# Nanobody mutations against a DUF2591 domain-containing protein

Target, a DUF2591 domain-containing protein from Enterobacteriaceae (possibly one domain of it): MKVKTSQLTGRQLDFATAVSIGWGDGGYRERHLHILPEYTTGWMECGGVLTEFITGLALHNRKEHWIASALNGPSQVGKSPQEAICRAVVLARLGDEVDIPDELTN

Starting binder, a 115-residue nanobody: QVQLVESGGGLVQAGGSLRLSCAASGFTFVIVPMYWYRQAPGKEREWVAAIASNGDKSEYADSVKGRFTISRDNAKNTVYLQMNSLKPEDTAVYYCYVSFLGEYWGQGTQVTVSA

Modelled complex:
Amino acid sequence: MKVKTSQLTGRQLDFATAVSIGWGDGGYRERHLHILPEYTTGWMECGGVLTEFITGLALHNRKEHWIASALNGPSQVGKSPQEAICRAVVLARLGDEVDIPDELTN
Amino acid sequence: QVQLVESGGGLVQAGGSLRLSCAASGFTFVIVPMYWYRQAPGKEREWVAAIASNGDKSEYADSVKGRFTISRDNAKNTVYLQMNSLKPEDTAVYYCYVSFLGEYWGQGTQVTVSA
């Protein structure tokens, strides 16, 4: 299922983030969803994504949303810093739509 | 430069144990899962085990489940494979693998299990 990057959240956004940094490339076992990193809820994983790819992160407008940007990429917004960070990386590396596995669509 | 360096292979009798290590460098280790593969002579390379980036979840090939344990130490950028109850069928070169902005393989470490 194709999902707009700006609408990705939760495990769908975790998946898109993983794919954006090379997860599931090559001919080995197709995507191990059981071990999908928790980028959108875990600071350890998201902090690594932040330091690797992000050039800007700011809290905006009455603390209602976060704005993040990847190197030379457009900004993305999120309800949490992790959501904004992940959307920004996904946009920069995969574009504005991502194919999401049916297992992650409810 | 991404580098993966395996160690800990050797010759062991059936029923024995070995612990493999993979020292990783040149990439952001904590944000990606890590994998072990193996290749026996004349066979295709096969997946053995995988571990989540934070180390809290693991997956195993059916042929090794219950005998092998994958773990990681994110402070040392190192992945381990504890291999127990080894069988002659486990004889192979064992490779550490990561997919992070490309695919990267270690040079491998030989494990030989004698009957």

The site was largely helical, with hydrophobic target residues such as I21, M44, V49 and F53 alongside acidic E45 and E52. Target loops added W23, H34, I35, P37 and Y39. The nanobody met this surface with all three CDRs and part of its framework.

Every structure and binding effect described here was computed, not measured. Numbering runs sequentially along each chain rather than by an antibody scheme. All mutations were in the binder, and each mutant was built on and compared with the best design so far.

## 1. I31F

The predicted effect of I31F was to weaken binding greatly. In CDR1, I31 had nestled against target I21, E45, G48 and V49, with a backbone hydrogen bond to target Y39. The mutant could not be placed reliably on the target, possibly because an aromatic ring was too large for that space.

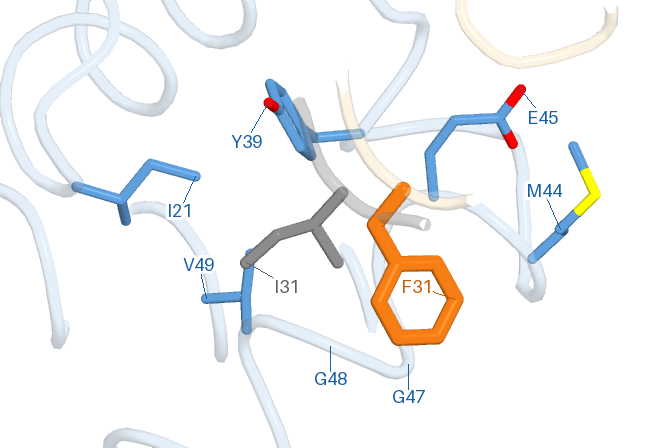
I31F, with the old side chain in gray, the new one in orange and target residues including I21, Y39, E45, G48 and V49 in blue. Dashes in these pictures mark polar contacts in a single prediction; the description keeps to bonds found in a majority of the models.

## 2. I31L

I31L left the binder's modelled hold looser than that of the starting design. Leucine kept the backbone hydrogen bond and still touched target I21, G48 and V49, but traded packing against E45 for Y39. Binder F100 also lost target F53. Since leucine and isoleucine are the same size, side-chain shape probably mattered here.

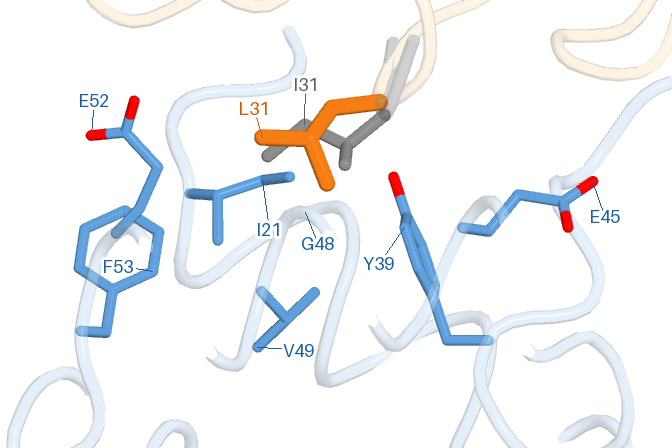
I31L among target I21, Y39, E45, G48 and V49.

## 3. Y35H

When introduced into this binder, Y35H had little effect on predicted binding. The CDR1 tyrosine had hydrogen-bonded to target W23 and rested against H32 and I35. Histidine instead bonded to target Y28 and lay against Y28 and H32, while binder F100 lost target F53. The new contacts may have roughly offset the old, and the starting design was retained.

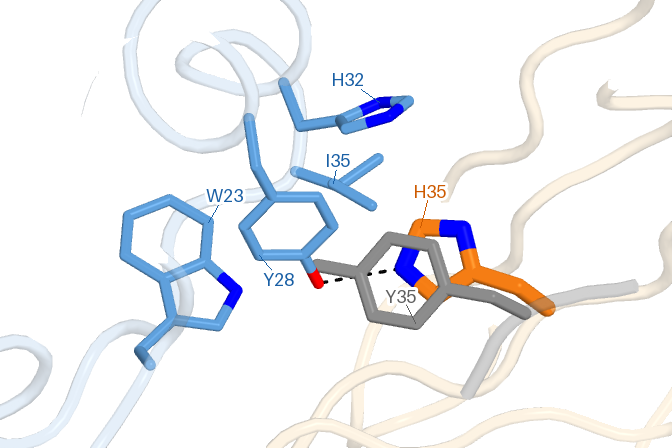
Y35H beside target W23, Y28, H32 and I35.

## 4. I31V and A52L

Together, I31V and A52L were predicted to weaken binding sharply. Valine shortened the side chain that had reached target I21 and V49, while leucine added bulk where A52 of CDR2 already met target I35. No dependable model of the complex emerged, so a cavity, a clash or both remained possible.

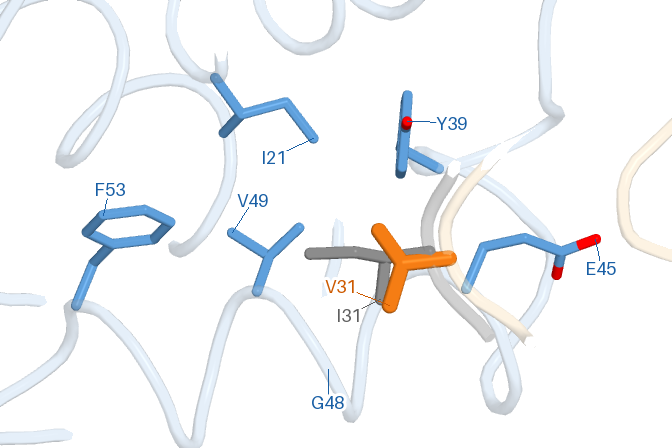
I31V with target I21, Y39, E45, G48 and V49.

## 5. N54K and F100L

N54K with F100L left the computed hold about as it was. In CDR2, N54 had only grazed target M44 and E45, whereas lysine lay against both and formed a salt bridge with target E38. Binder S53 shifted its packing from target P37 to E45. In CDR3, leucine at 100 kept target I21 but gave up E52 and F53. A gain in one loop may have cancelled a loss in the other, and neither mutation was kept.

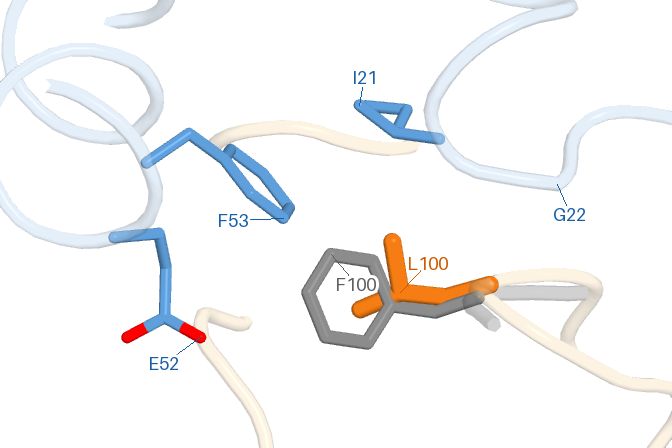
F100L near target I21, G22, E52 and F53.

## 6. V30S

In this binder, V30S impaired predicted binding. The CDR1 valine had leaned on target M44, but serine lost that contact and merely brushed target E45. Binder S53 also came away from target P37. A small polar side chain was probably a poor partner for the nonpolar methionine.

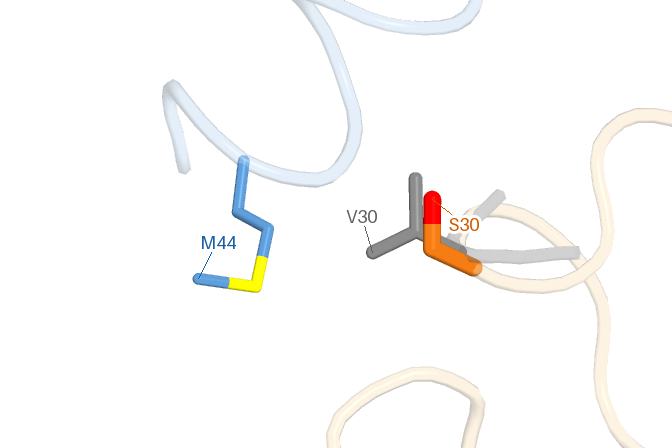
V30S next to target M44.

## 7. V30T and S58T

The expected effect of V30T with S58T was to leave binding much the same. Threonine, branched like valine, preserved the contact of position 30 with target M44, suggesting that a hydroxyl was tolerable if the shape remained. Position 58 in CDR2 only skimmed target H34 and I35 before and after. The pair was not carried forward.

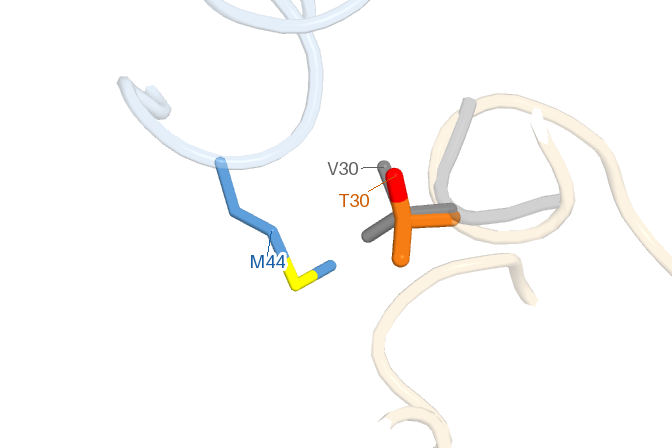
V30T next to target M44.

## 8. V30L and F100L

V30L and F100L left the predicted hold far looser than that of the best design so far. The original residues had covered target M44 and target I21, E52 and F53, respectively, and the mutant gave no trustworthy bound structure. F100L had been tolerated in mutant 5, which cast suspicion on V30L, although N54K could have masked a cost there.

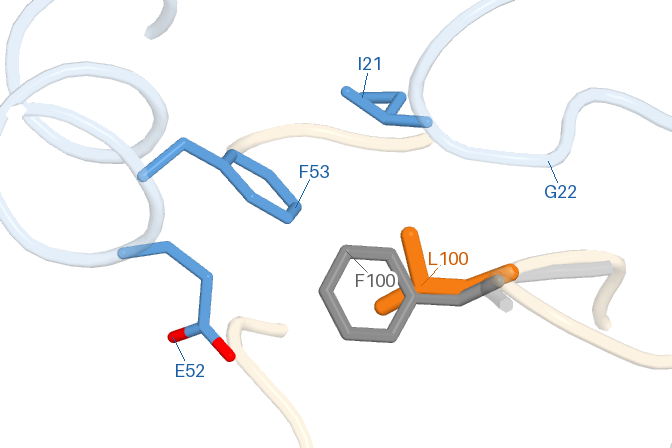
F100L with target I21, G22, E52 and F53.

## 9. D56S and S58T

Introduced together, D56S and S58T had no clear effect on computed binding. Serine removed a CDR2 negative charge close to target E38 but found no lasting partner, and T58 made a backbone hydrogen bond to target H34. Binder E103 gained contact with target D25, while binder K57 came near the similarly positive target R11. One repulsion may have replaced another, and the starting design stayed in place.

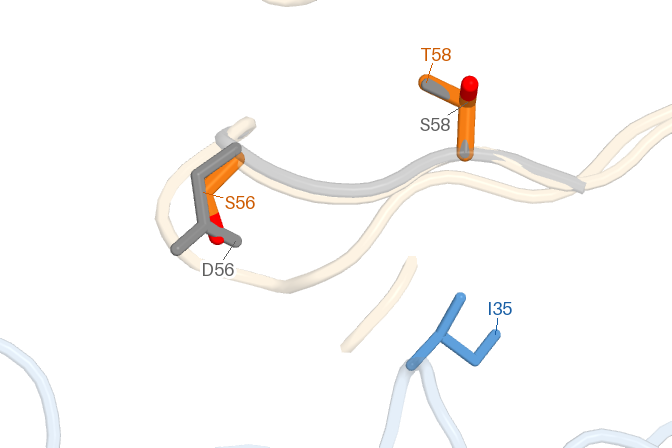
S58T and D56S with target I35.

## 10. P33I

What P33I did to predicted binding was strengthen it. Proline and isoleucine both sat against target W23, I35 and P37, so the gain did not come from new partners at this CDR1 position. Isoleucine may have filled the hydrophobic patch more fully, or eased the backbone constraint of proline. This mutant became the best design so far.

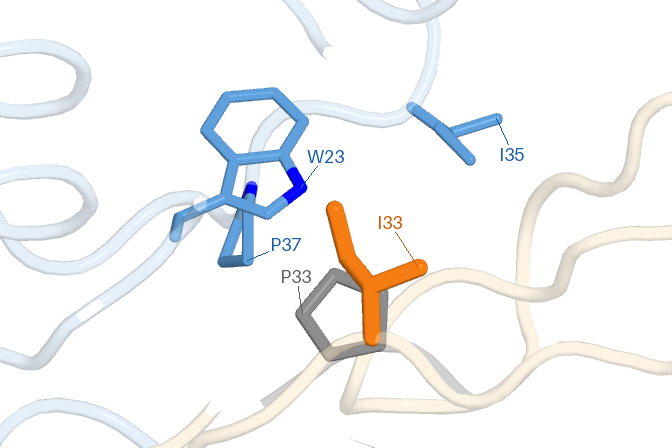
P33I against target W23, I35 and P37.

## 11. S53T and D56R

S53T and D56R left the modelled hold tighter than with P33I alone. Threonine kept serine's hydrogen bond to target E45 and its contact with P37, and added packing against E45. Position 56 had no persistent contact before or after, though a positive charge might have suited the acidic target residues near CDR2. The two contributions could not be separated, and both mutations were carried forward.

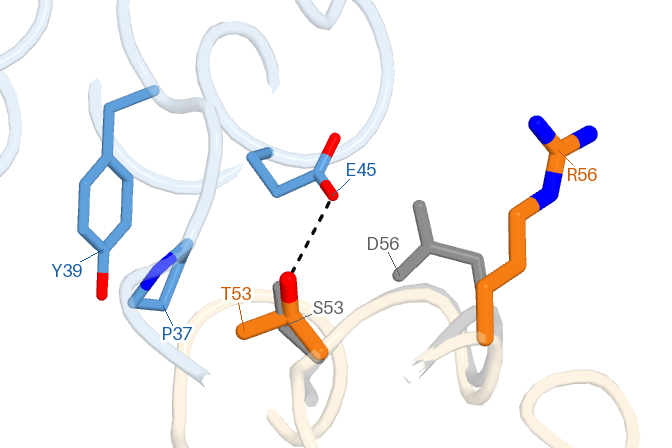
S53T and D56R with target P37, Y39 and E45.

## 12. I31L and E103D

When added to the updated binder, I31L and E103D impaired predicted binding. Leucine again exchanged packing against target E45 for Y39, and shortening E103 in CDR3 removed its faint contact with target D25 and G26. Binder T28 lost target G48, and binder K57 lost target H34. Given mutant 2, I31L was the likelier cause.

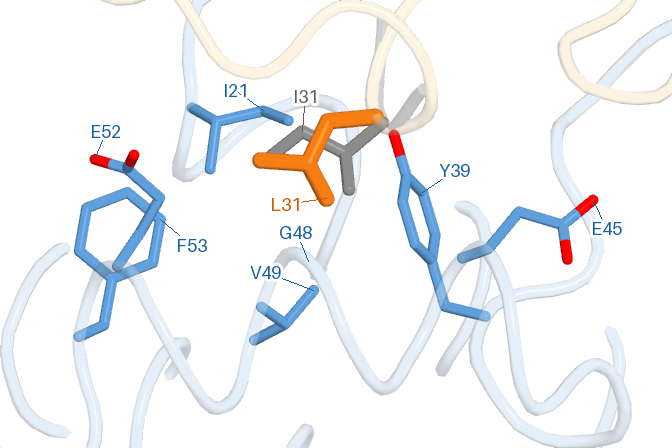
I31L surrounded by target I21, Y39, E45, G48 and V49.

## 13. T28Y and K57L

The computed effect of T28Y with K57L was to weaken binding severely. In CDR1, T28 had touched target G48 and hydrogen-bonded to E52. Tyrosine spread over target G48, T51 and E52 without that bond, and binder I31 lost target V49. Leucine at 57 kept lysine's contacts with target H34 and I35. The structural changes pointed toward the bulky tyrosine, though it was never tested alone.

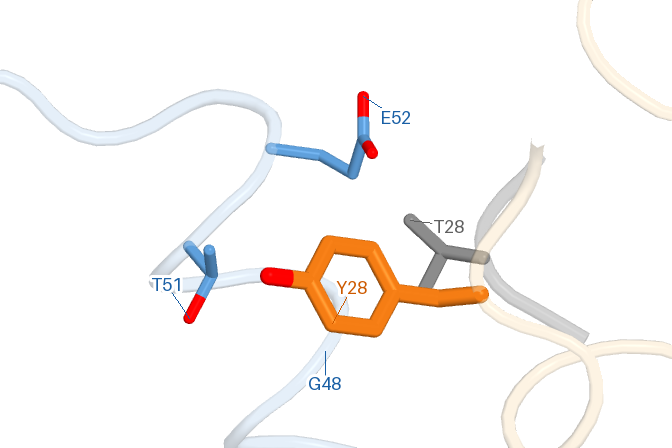
T28Y beside target G48, T51 and E52.

## 14. T53S and S58T

T53S with S58T left the predicted hold looser than in the best design so far. The contacts did not explain this: position 53 still met target P37 and E45 with its hydrogen bond intact, and position 58 still hardly reached target H34 and I35. S58T had appeared in neutral pairs earlier, which hinted that the methyl group of T53 was useful.

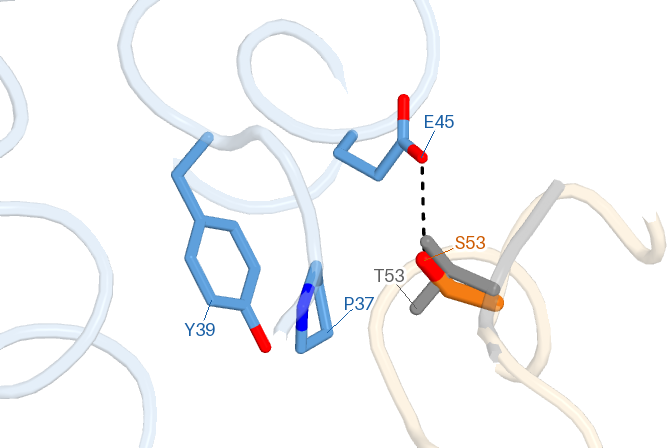
T53S near target P37, Y39 and E45.

## 15. I33F

Placed in this binder, I33F greatly impaired modelled binding. Isoleucine had fitted against target W23, I35 and P37, but with phenylalanine the binding arrangement was too uncertain to interpret. The patch that accepted proline and isoleucine probably lacked room for a rigid aromatic ring.

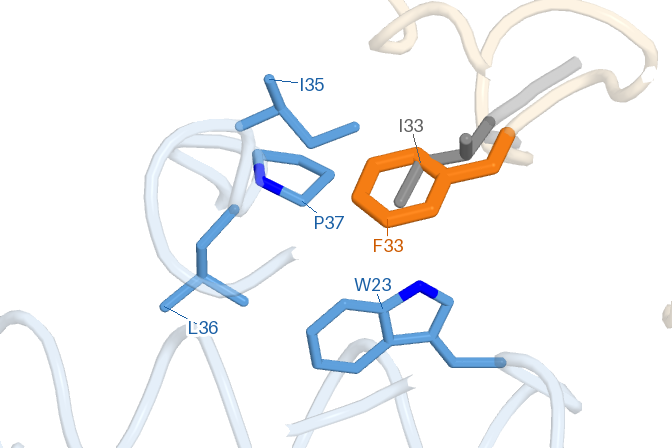
I33F with target W23, I35, L36 and P37.

## 16. Y35V and A52G

Y35V and A52G together were predicted to strengthen binding. By this stage, binder Y35 hydrogen-bonded to target W23 and lay against R29, whereas valine only grazed target Y28 and H32. Glycine at 52 retained just a light touch on target I35. Elsewhere, binder I33 gained target Y28 and H32, and framework W47 gained target R31. Binder K57 lost target H34, and binder E59 lost its packing against target H32 and a hydrogen bond to H34.

Smaller side chains may have let the target settle more closely around I33, though neither mutation was tested separately. Both entered the best design so far.

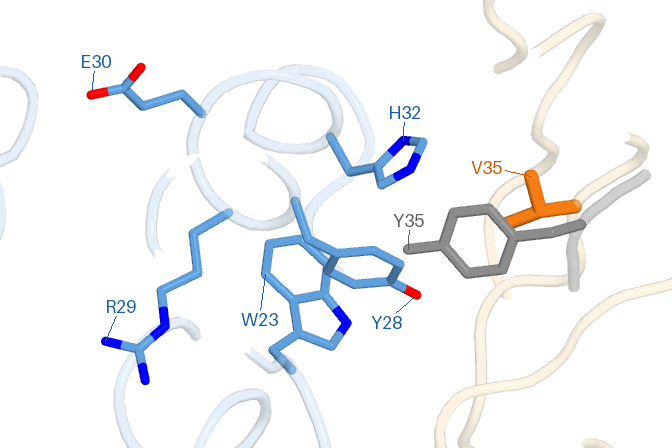
Y35V among target W23, Y28, R29 and H32.

## 17. S99P and L101F

S99P and L101F left the expected hold much looser. In CDR3, S99 had hydrogen-bonded to the backbone of target G22, while L101 paired backbones with target I21 and lay against I21 and F53. Proline stayed against target Y28 but made a backbone bond to G24, and phenylalanine bonded to the target G22 backbone without leucine's packing. Binder F100 traded target E52 for W23, and binder I31 lost target V49. The loop seemed to have slipped along the target, which either mutation could have caused.

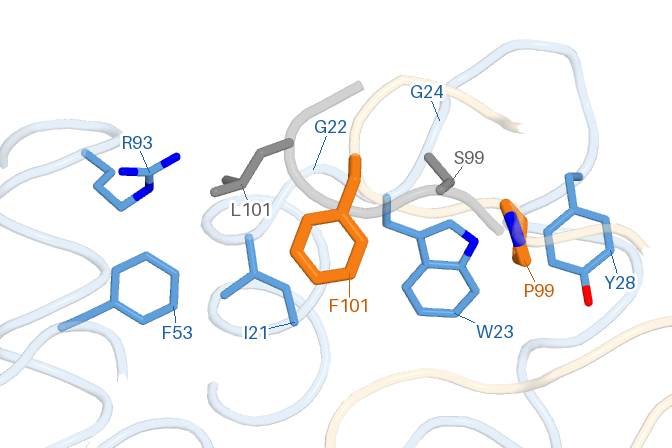
S99P and L101F with target I21, G22, W23, G24, Y28 and F53.

## 18. I31R and I33Y

Introduced together, I31R and I33Y strongly impaired predicted binding. Binder I31 had occupied the space by target I21, E45, G48 and V49, and binder I33 had contacted target W23, Y28, H32, I35 and P37. No reliable complex was obtained. A long charged side chain and a large ring were both plausible misfits for these snug, mostly nonpolar sites.

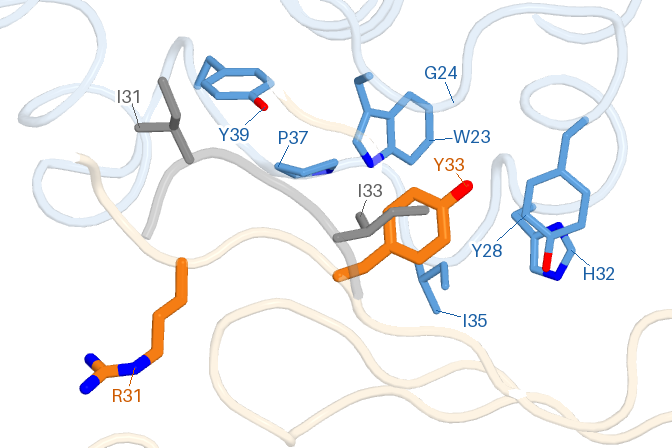
I33Y and I31R with target W23, Y28, H32, I35, P37 and Y39.

## The best design

The best design overall carried P33I, Y35V, A52G, S53T and D56R. It had a confidently modelled interface and was predicted to bind far better than the starting nanobody.

Final sequence: QVQLVESGGGLVQAGGSLRLSCAASGFTFVIVIMVWYRQAPGKEREWVAAIGTNGRKSEYADSVKGRFTISRDNAKNTVYLQMNSLKPEDTAVYYCYVSFLGEYWGQGTQVTVSA

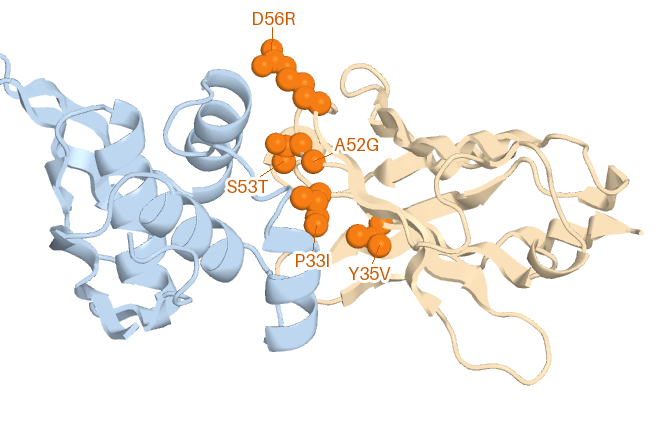
The whole final complex, with the target in pale blue, the binder in pale orange and the side chains that differ from the start as orange spheres.

## What this target wants from a binder

The predictions favored an interface centered on two CDR1 isoleucines. Binder I31 fitted by target I21, E45, G48 and V49, where even leucine did worse. Binder I33 covered target W23, I35 and P37, and reached Y28 and H32 once binder positions 35 and 52 were both made smaller.

Around this core, the favored designs had short, branched side chains: valine at 30 on target M44 (threonine appeared tolerable), threonine at 28 bonded to target E52, and threonine at 53 bonded to target E45, the last introduced alongside arginine at 56. In CDR3, they kept S99 and L101 bonded to the target backbone at G22 and I21, with hydrophobic residues at 100 and 101 covering target I21.

The predictions argued against aromatic residues at binder positions 31 and 33 and serine at 30. On the weaker evidence of paired mutations, they also disfavored tyrosine at 28, leucine at 30 or 52, valine or arginine at 31, and proline at 99 combined with phenylalanine at 101. Overall, they favored closely fitting aliphatic side chains over added bulk.